Client: Which surface of the target, a DUF5659 domain-containing protein from Leifsonia sp. 71-9, does this antibody Fv cover?

The target sequence: MTRQEALDIMQNEDLEQFAFFGLPYHPNRVLIYKRGAQWIVENTDERAAPGATRTFVSEEGALDLFVERLRLSAVE

The starting heavy and light chains: VH: QVQLVQSGGGVVQPRRSLRLSCAASGFTFSDSYMHWVRQAPGKGLEWVAVIKRNDNKKYYADSVKGRFTVSRDNSKNTLYLQMNSLRAEDTSVYYCARVLESDELGFPYIPVLGTWGQGTLVTVSS VL: QPVLTQPPSASGSPGQRVTISCSGSSSNIGRGDVNWYQQLPGTAPKLLIYSDYLRASGVPDRFSGSKSGTSASLAISGLQSEDEAVYYCAAGDISLKGAVVFGGGTKLTVL

Predicted structure:
Amino acid sequence: MTRQEALDIMQNEDLEQFAFFGLPYHPNRVLIYKRGAQWIVENTDERAAPGATRTFVSEEGALDLFVERLRLSAVE
Amino acid sequence: QVQLVQSGGGVVQPRRSLRLSCAASGFTFSDSYMHWVRQAPGKGLEWVAVIKRNDNKKYYADSVKGRFTVSRDNSKNTLYLQMNSLRAEDTSVYYCARVLESDELGFPYIPVLGTWGQGTLVTVSS
Amino acid sequence: QPVLTQPPSASGSPGQRVTISCSGSSSNIGRGDVNWYQQLPGTAPKLLIYSDYLRASGVPDRFSGSKSGTSASLAISGLQSEDEAVYYCAAGDISLKGAVVFGGGTKLTVL
């Protein structure tokens, strides 16, 4: 999905509270950030330990997973 | 340079209306989340309203619901607060504020108020 | 009544360390991030700390934030006369969609 589509979903579903956008790690978040030419999507636990790390060349693929994980956080 | 320049304040009688303006520059206004926060003389900060990226998501403090309307004009990069049925307890300095955005994606860190306008005084007195 | 509880005042001498507390609940600080704002006399608030402990751009490292449970703390080391201001903690609240809840403010005096 595009940035604009992700922004629309986040605001319409009130998902912003589950997101984080870089380092240092923050606890209990779905993270998306750029590292070099790649996009990283990962989750942190209550101790801010990262896990479920996925790497993408495309921003669009990273945003698809990012939004999927935000939606999962909202129902848990 | 991110800037928020406010206007439209003044002295007004109870039950009258006033519109505040907040002119934005240095960022993509249409994508930004914007807040209004007020501060009564000698008192603390009180949240008033938020408008998200477009006008279908707005939230208000209970103290202003039904009387105040937040809006935006993206063609003019301007945020508005329409204040109707004004009361003495609405006397405050009103601040507009922009939610902090991530560097790469421009996504919001809610509810982090990263940039504030200079404030405008509204005095409601008879 | 402010939703978050702060002491109304704090004081310290130049060079000392002062700590300002902020107490909330499971619906705000316990579920989300704490932010801190500095308000110098006669000016608009300025973001100091966001996401519990991250410093805003241009904020010196003698300002630090922390959070434990439903409480948060702002620490100012190497206290300077220009730190004399009112400090507000703030957070979101899951019971108040879109809202920012503030503390009552702590007036810091530098002796």
């Amino acid at each position: 999905m595009t940035r604009q589509e992700a922004l629309d979903i986040m605001q319409n579903e009130d998902l912003e509270q589950f997101a984080f956008f870089g380092l240092p790690y923050h606890p209990n978040r779905v993270l998306i950030y750029k590292r070099g030419a790649q996009w990283i999507v990962e989750n942190t636990d209550e101790r801010a330990a990262p896990g479920a790390t996925r790497t993408f060349v495309s921003e669009e693929g990273a945003l698809d997973l990012f939004v999927e994980r935000l939606r999962l956080s909202a129902v848990e | 340079q991110v800037q928020l320049v406010q206007s439209g304040g003044g002295v007004v009688q109870p039950r009258r209306s006033l519109r505040l303006s907040c002119a934005a520059s240095g960022f993509t206004f249409s994508d930004s989340y914007m807040h209004w926060v007020r501060q009564a003389p000698g008192k603390g900060l009180e949240w008033v309203a938020v408008i998200k990226r477009n006008d279908n998501k707005k939230y208000y403090a209970d103290s202003v619901k039904g009387r105040f309307t937040v809006s935006r004009d993206n063609s003019k990069n301007t945020l508005y607060l329409q204040m109707n049925s004004l009361r003495a307890e609405d006397t405050s300095v009103y601040y507009c504020a922009r939610v902090l955005e991530s560097d790469e994606l421009g996504f919001p860190y809610i509810p982090v108020l990263g940039t504030w306008g200079q404030g405008t005084l509204v005095t409601v007195s008879s | 009544q402010p939703v978050l509880t702060q002491p109304p005042s704090a004081s310290g001498s130049p060079g000392q360390r002062v700590t300002i507390s902020c107490s909330g609940s499971s619906s705000n600080i316990g579920r989300g991030d704490v932010n801190w704002y500095q308000q110098l006399p006669g000016t608009a608030p300025k973001l100091l700390i966001y996401s519990d402990y991250l410093r805003a751009s241009g904020v010196p490292d003698r300002f630090s934030g922390s959070k434990s449970g439903t409480s948060a703390s702002l620490a100012i080391s190497g206290l300077q006369s220009e730190d004399e201001a009112v400090y507000y903690c703030a957070a979101g609240d899951i019971s108040l969609k879109g809202a920012v809840v503030f503390g009552g403010g702590t007036k810091l005096t530098v002796l």

Consultant: It covers the N-terminal helix, an aromatic-rich loop, and nearby strands and helices. All structures and outcomes here are computed predictions, not laboratory measurements. Numbering runs sequentially along each chain. Binder residues are marked heavy or light, and the others belong to the target.

Client: What does the first round, heavy Leu105Tyr in CDR-H3, do?

Consultant: Predicted binding is much weaker. The leucine lies against Arg3, Ile32, Trp39 and Glu59, while tyrosine keeps only Arg3 and Trp39. Hydrogen bonds to Gln4 also disappear, suggesting that the larger ring fits poorly and disturbs the wider interface.

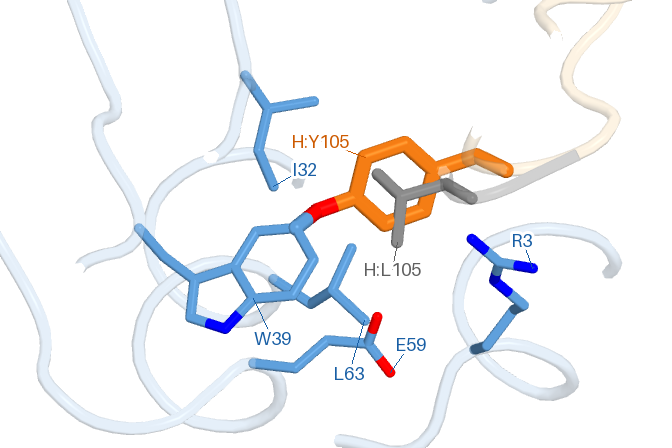
Heavy Leu105Tyr near Arg3, Ile32 and Trp39, with the old side chain gray, the new one orange and target residues blue. Only one of the repeated predictions is pictured each time, with dashes for its possible hydrogen bonds; some don't hold up in repeat predictions, and the text doesn't count them.

Client: And heavy Lys57Asn + heavy Pro108Tyr?

Consultant: The pair comes out far behind in the prediction. In CDR-H2, the lysine forms a salt bridge with Asp14, which neutral asparagine cannot do. The CDR-H3 proline only grazes the target but may shape its loop. The variant cannot be placed reliably, so the cause stays uncertain.

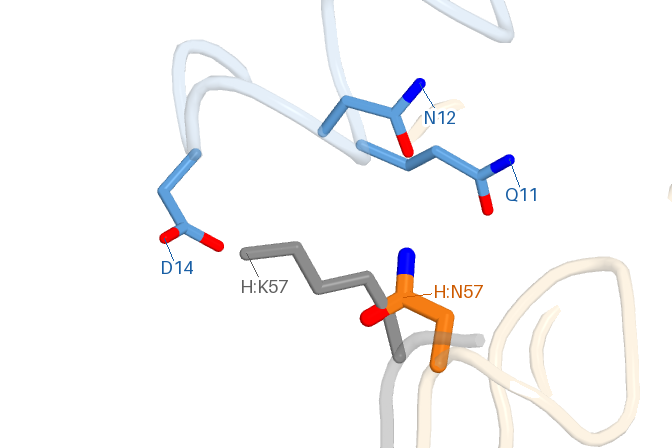
Heavy Lys57Asn, overlaid on the earlier pose, beside Gln11, Asn12 and Asp14.

Client: What about heavy Leu105Ile?

Consultant: It underperforms in silico. Isoleucine keeps Arg3 and picks up Phe21, but leaves Ile32, Trp39 and Glu59. The two side chains are equally large, so branching nearer the backbone probably gives the less suitable shape.

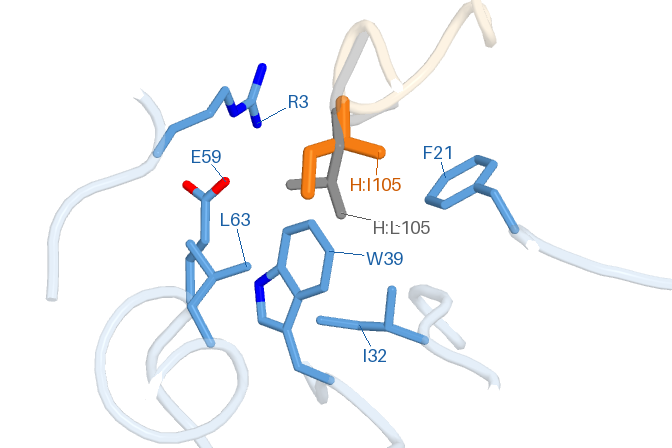
Heavy Leu105Ile among Arg3, Phe21, Ile32 and Trp39.

Client: How does heavy Leu105Ala + heavy Tyr109Phe fare?

Consultant: It is a far poorer predicted binder. Alanine just brushes Arg3, whereas the phenylalanine, also in CDR-H3, retains the tyrosine's contacts with Phe20 and Phe21. The vacated leucine site is the likelier cause, though neither replacement is tested alone.

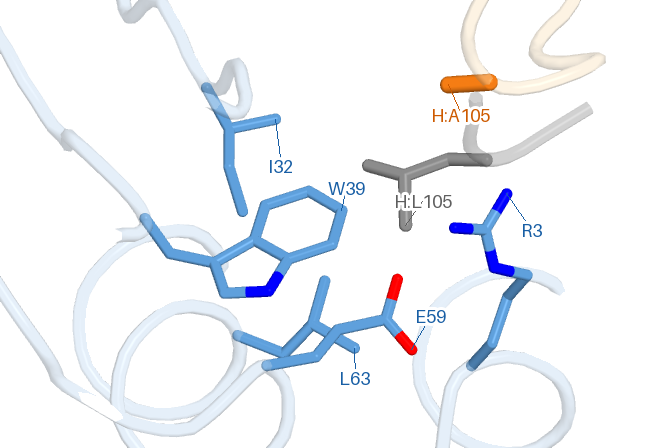
Heavy Leu105Ala with Arg3, Ile32, Trp39 and Glu59.

Client: And heavy Ser102Asp + light Leu54Asn?

Consultant: This comes out ahead in the prediction and becomes the reference. The CDR-H3 aspartate touches Phe21, as serine does. In CDR-L2, asparagine gives up leucine's packing against Phe20 and only skims Leu23, Pro24 and His26. Meanwhile His26 trades light Asp33 for light Ser51 and light Tyr53. That rearrangement may help, but the credit cannot be divided.

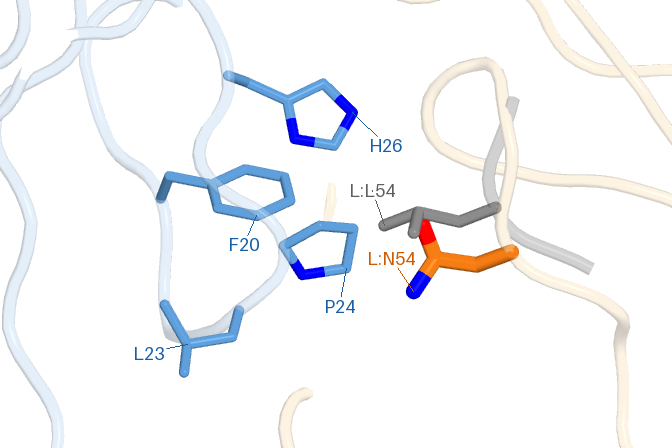
Light Leu54Asn near Phe20, Leu23, Pro24 and His26.

Client: What happens with heavy Glu101Val + light Gly32Arg?

Consultant: Predicted binding is stronger, and both replacements join the reference. In CDR-L1, glycine makes no lasting contact, while the long arginine reaches Gln17 and hydrogen-bonds to it. Heavy position 101 stays off the target either way. The new bond is a plausible reason, though valine could contribute indirectly.

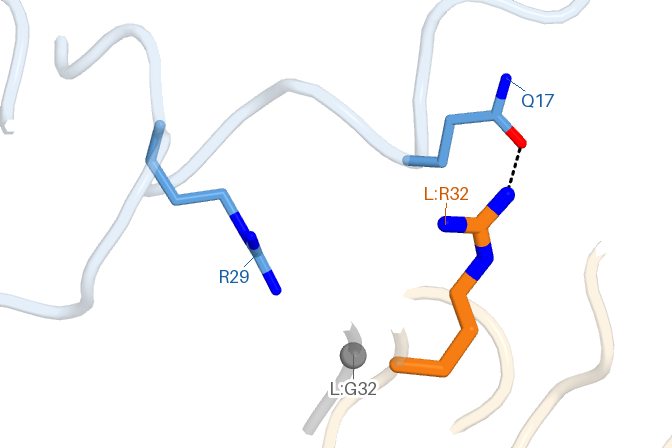
Light Gly32Arg with Gln17 and Arg29.

Client: Next, heavy Tyr33Pro + light Ser51Thr?

Consultant: Together they are predicted to impair binding. In CDR-H1, the tyrosine rests against Gln11 and hydrogen-bonds to Glu16. Proline has no donor and keeps only Gln11, and heavy Lys52 loses its bond to that residue's backbone. Threonine preserves serine's contacts with Phe20 and His26, so suspicion falls mainly on proline.

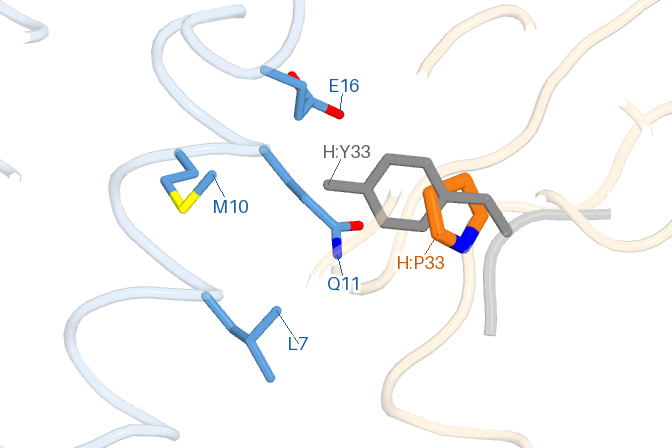
Heavy Tyr33Pro beside Gln11 and Glu16.

Client: What does heavy Phe107Tyr do?

Consultant: It underperforms badly in silico. This CDR-H3 phenylalanine nestles among Arg3, Ala6, Leu7, Met10, Phe21, Leu63 and Phe66, a largely hydrophobic pocket. Tyrosine retains only Arg3, Leu7 and Phe21. Its hydroxyl is probably too bulky or too polar to bury there.

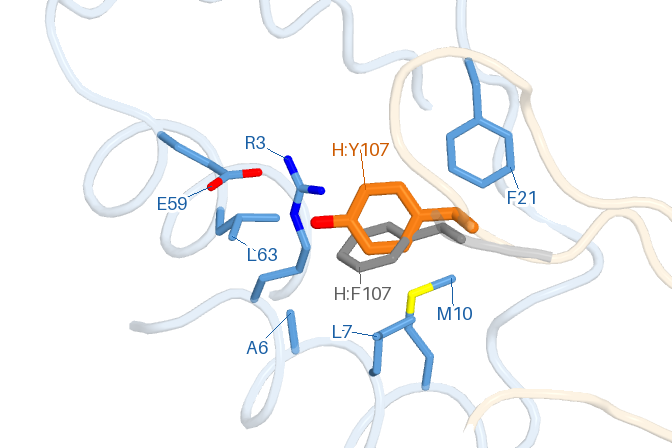
Heavy Phe107Tyr among Ala6, Leu7, Met10, Phe21 and Leu63.

Client: And heavy Arg53Gly + heavy Phe107Tyr?

Consultant: Predicted binding is again much weaker than for the reference. Glycine removes the CDR-H2 arginine's salt bridge to Asp8 and its hydrogen bonds to Gln4 and Gln11. Tyrosine finds a hydrogen bond to Glu59 but misses most of the pocket. The binder also shifts, bringing heavy Asp55 near the like-charged Asp8. Since tyrosine alone is already costly, glycine's share is unclear.

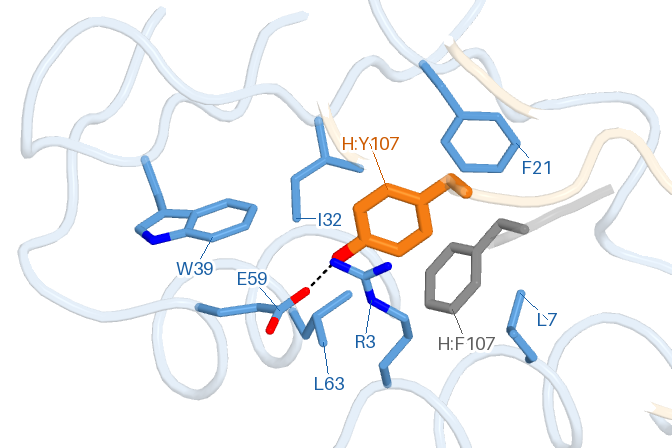
Heavy Phe107Tyr with Arg3, Phe21 and Glu59.

Client: How about heavy Asp102Asn + heavy Leu105Phe?

Consultant: That pair falls far behind in the prediction. Asparagine still touches Phe21, and phenylalanine keeps the leucine's partners while regaining Glu59. Heavy Phe107 loses Ala6, which might reflect crowding, but the contacts do little to explain so large a drop.

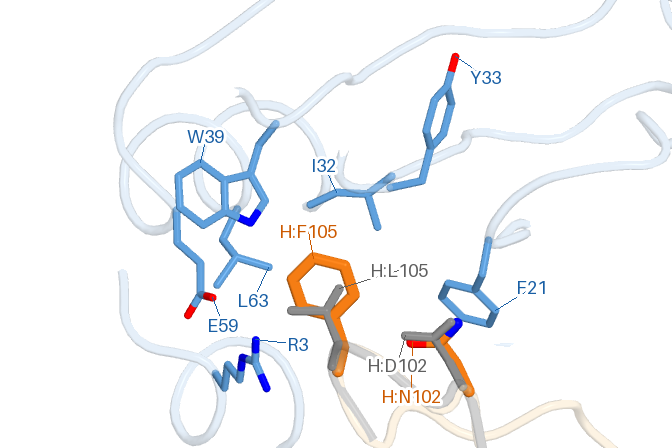
Heavy Leu105Phe + heavy Asp102Asn near Phe21, Ile32, Trp39 and Glu59.

Client: What comes of heavy Arg53Lys + light Asp33Asn?

Consultant: The result is a much poorer predicted binder. Lysine holds on to Asp8 and Gln11 but loses arginine's contacts with Gln4 and Leu7. In CDR-L1, asparagine touches His26 but forfeits aspartate's salt bridge to Arg29. Either loss could matter, conservative as both replacements look.

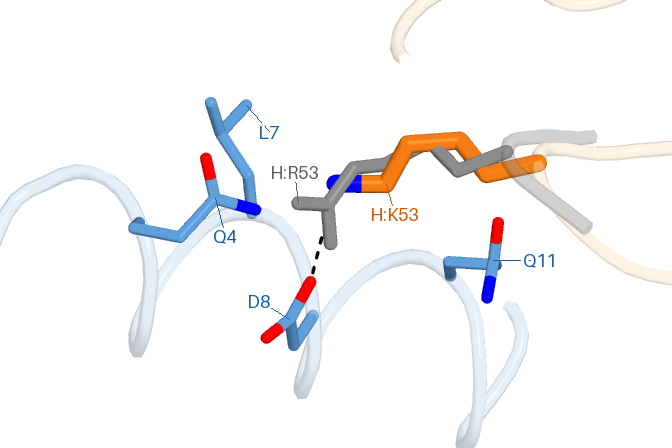
Heavy Arg53Lys with Gln4, Leu7, Asp8 and Gln11.

Client: And heavy Pro108Tyr + light Tyr53Lys?

Consultant: They are predicted to impair binding severely. The light tyrosine lies against Pro24 and His26 and hydrogen-bonds to the Tyr25 backbone, and flexible lysine keeps none of this. The new heavy tyrosine merely grazes Phe21, while giving up proline's rigidity. Both may contribute.

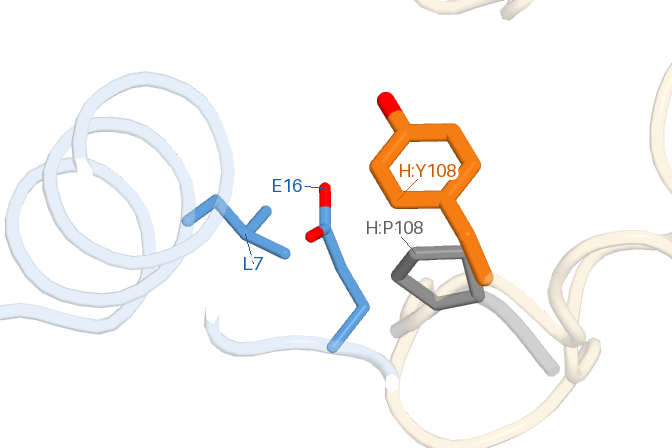
Heavy Pro108Tyr near Leu7 and Glu16.

Client: What about light Arg32Tyr?

Consultant: It comes out behind in the prediction. Tyrosine still touches Gln17 but does not hydrogen-bond to it. This suggests that arginine offers more than bulk, through that bond or its positive charge.

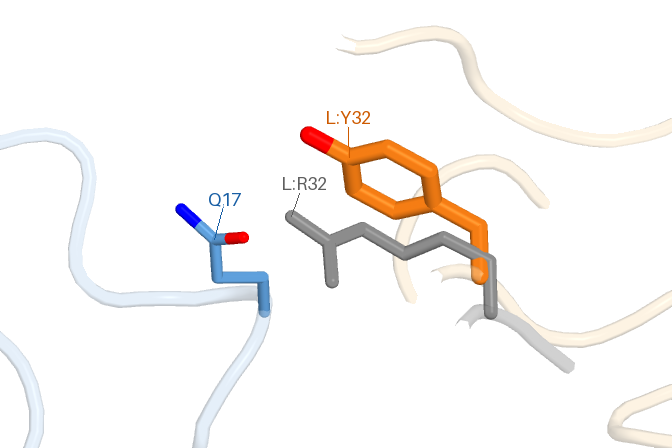
Light Arg32Tyr beside Gln17.

Client: How does heavy Asp102Tyr + light Asp52Glu compare?

Consultant: Predicted binding is essentially unchanged, so the reference stays. Tyrosine keeps Phe21 and adds the target's Tyr33 and a hydrogen bond to the Lys34 backbone. In CDR-L2, glutamate only skims His26, as aspartate does. Extra contacts evidently need not bring a net gain.

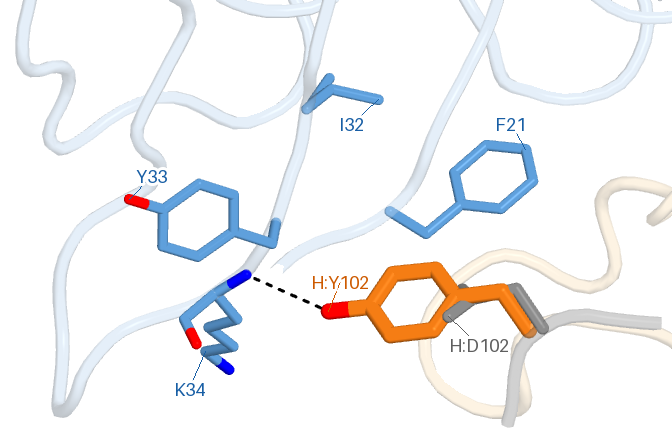
Heavy Asp102Tyr with the target's Phe21, Tyr33 and Lys34.

Client: And heavy Tyr33Gln + light Ser51His?

Consultant: This underperforms by a wide margin in silico. Glutamine keeps Gln11 and the hydrogen bond to Glu16, but lacks the ring's packing against Glu16. Histidine retains serine's partners. Elsewhere, hydrogen bonds to Gln4 and the Gln11 backbone vanish. The missing ring or the bulkier histidine could be unsettling the fit.

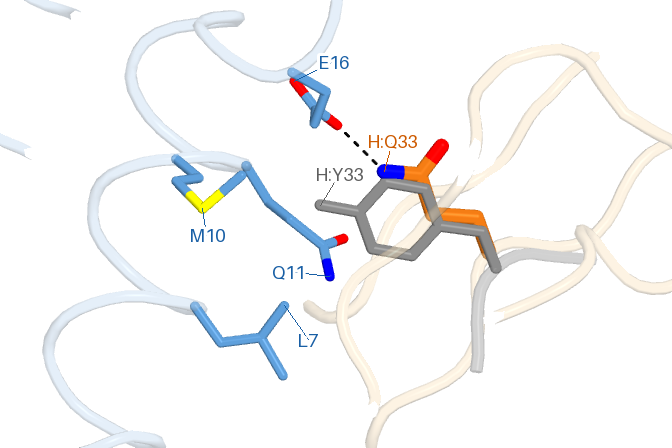
Heavy Tyr33Gln beside Gln11 and Glu16.

Client: What does heavy Pro111Asn do?

Consultant: It is predicted to improve binding and becomes the reference. Neither residue contacts the target steadily, so contacts offer no explanation. Releasing proline's backbone constraint may let CDR-H3 settle more comfortably.

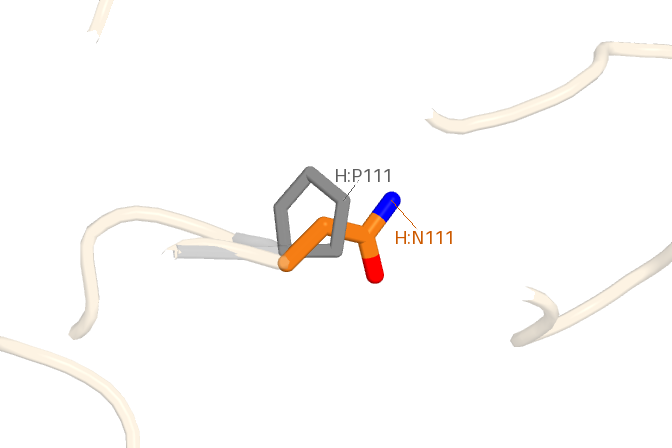
Heavy Pro111Asn, with no target residue close enough to show.

Client: Which design is best overall?

Consultant: That latest reference, a far better predicted binder than the start, with a confidently modelled interface. It carries heavy Glu101Val + heavy Ser102Asp + heavy Pro111Asn + light Gly32Arg + light Leu54Asn.

Its sequences: VH: QVQLVQSGGGVVQPRRSLRLSCAASGFTFSDSYMHWVRQAPGKGLEWVAVIKRNDNKKYYADSVKGRFTVSRDNSKNTLYLQMNSLRAEDTSVYYCARVLVDDELGFPYINVLGTWGQGTLVTVSS VL: QPVLTQPPSASGSPGQRVTISCSGSSSNIGRRDVNWYQQLPGTAPKLLIYSDYNRASGVPDRFSGSKSGTSASLAISGLQSEDEAVYYCAAGDISLKGAVVFGGGTKLTVL

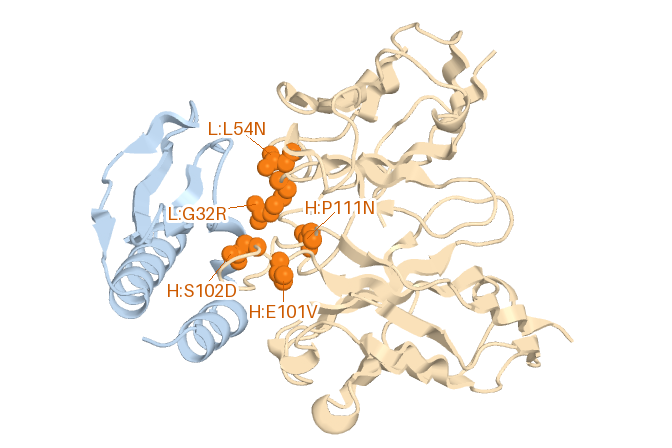
The final complex, with the target pale blue, the binder pale orange and side chains that differ from the start as orange spheres.

Client: So what does this target want from a binder?

Consultant: The predictions favor a closely fitted hydrophobic center: phenylalanine at heavy 107 in the pocket lined by Met10, Leu63 and Phe66, leucine at heavy 105 against Ile32 and Trp39, and a ring at heavy 109 over Phe20 and Phe21.

Around it, they favor complementary charges and hydrogen bonds. Heavy Arg53, heavy Lys52 and heavy Lys57 meet the acidic Asp8, Asp14 and Glu16, light Asp33 pairs with Arg29, and light Arg32 reaches Gln17. Tyrosines at heavy 33 and light 53 combine packing with hydrogen bonding. Much of this evidence comes from paired replacements, so individual contributions are uncertain.

They disfavor a hydroxyl at heavy 107, reshaping heavy 105, and removing those salt bridges or tyrosines. The room for gains appears to lie at the rim and in loop positions off the target, such as asparagine at heavy 111.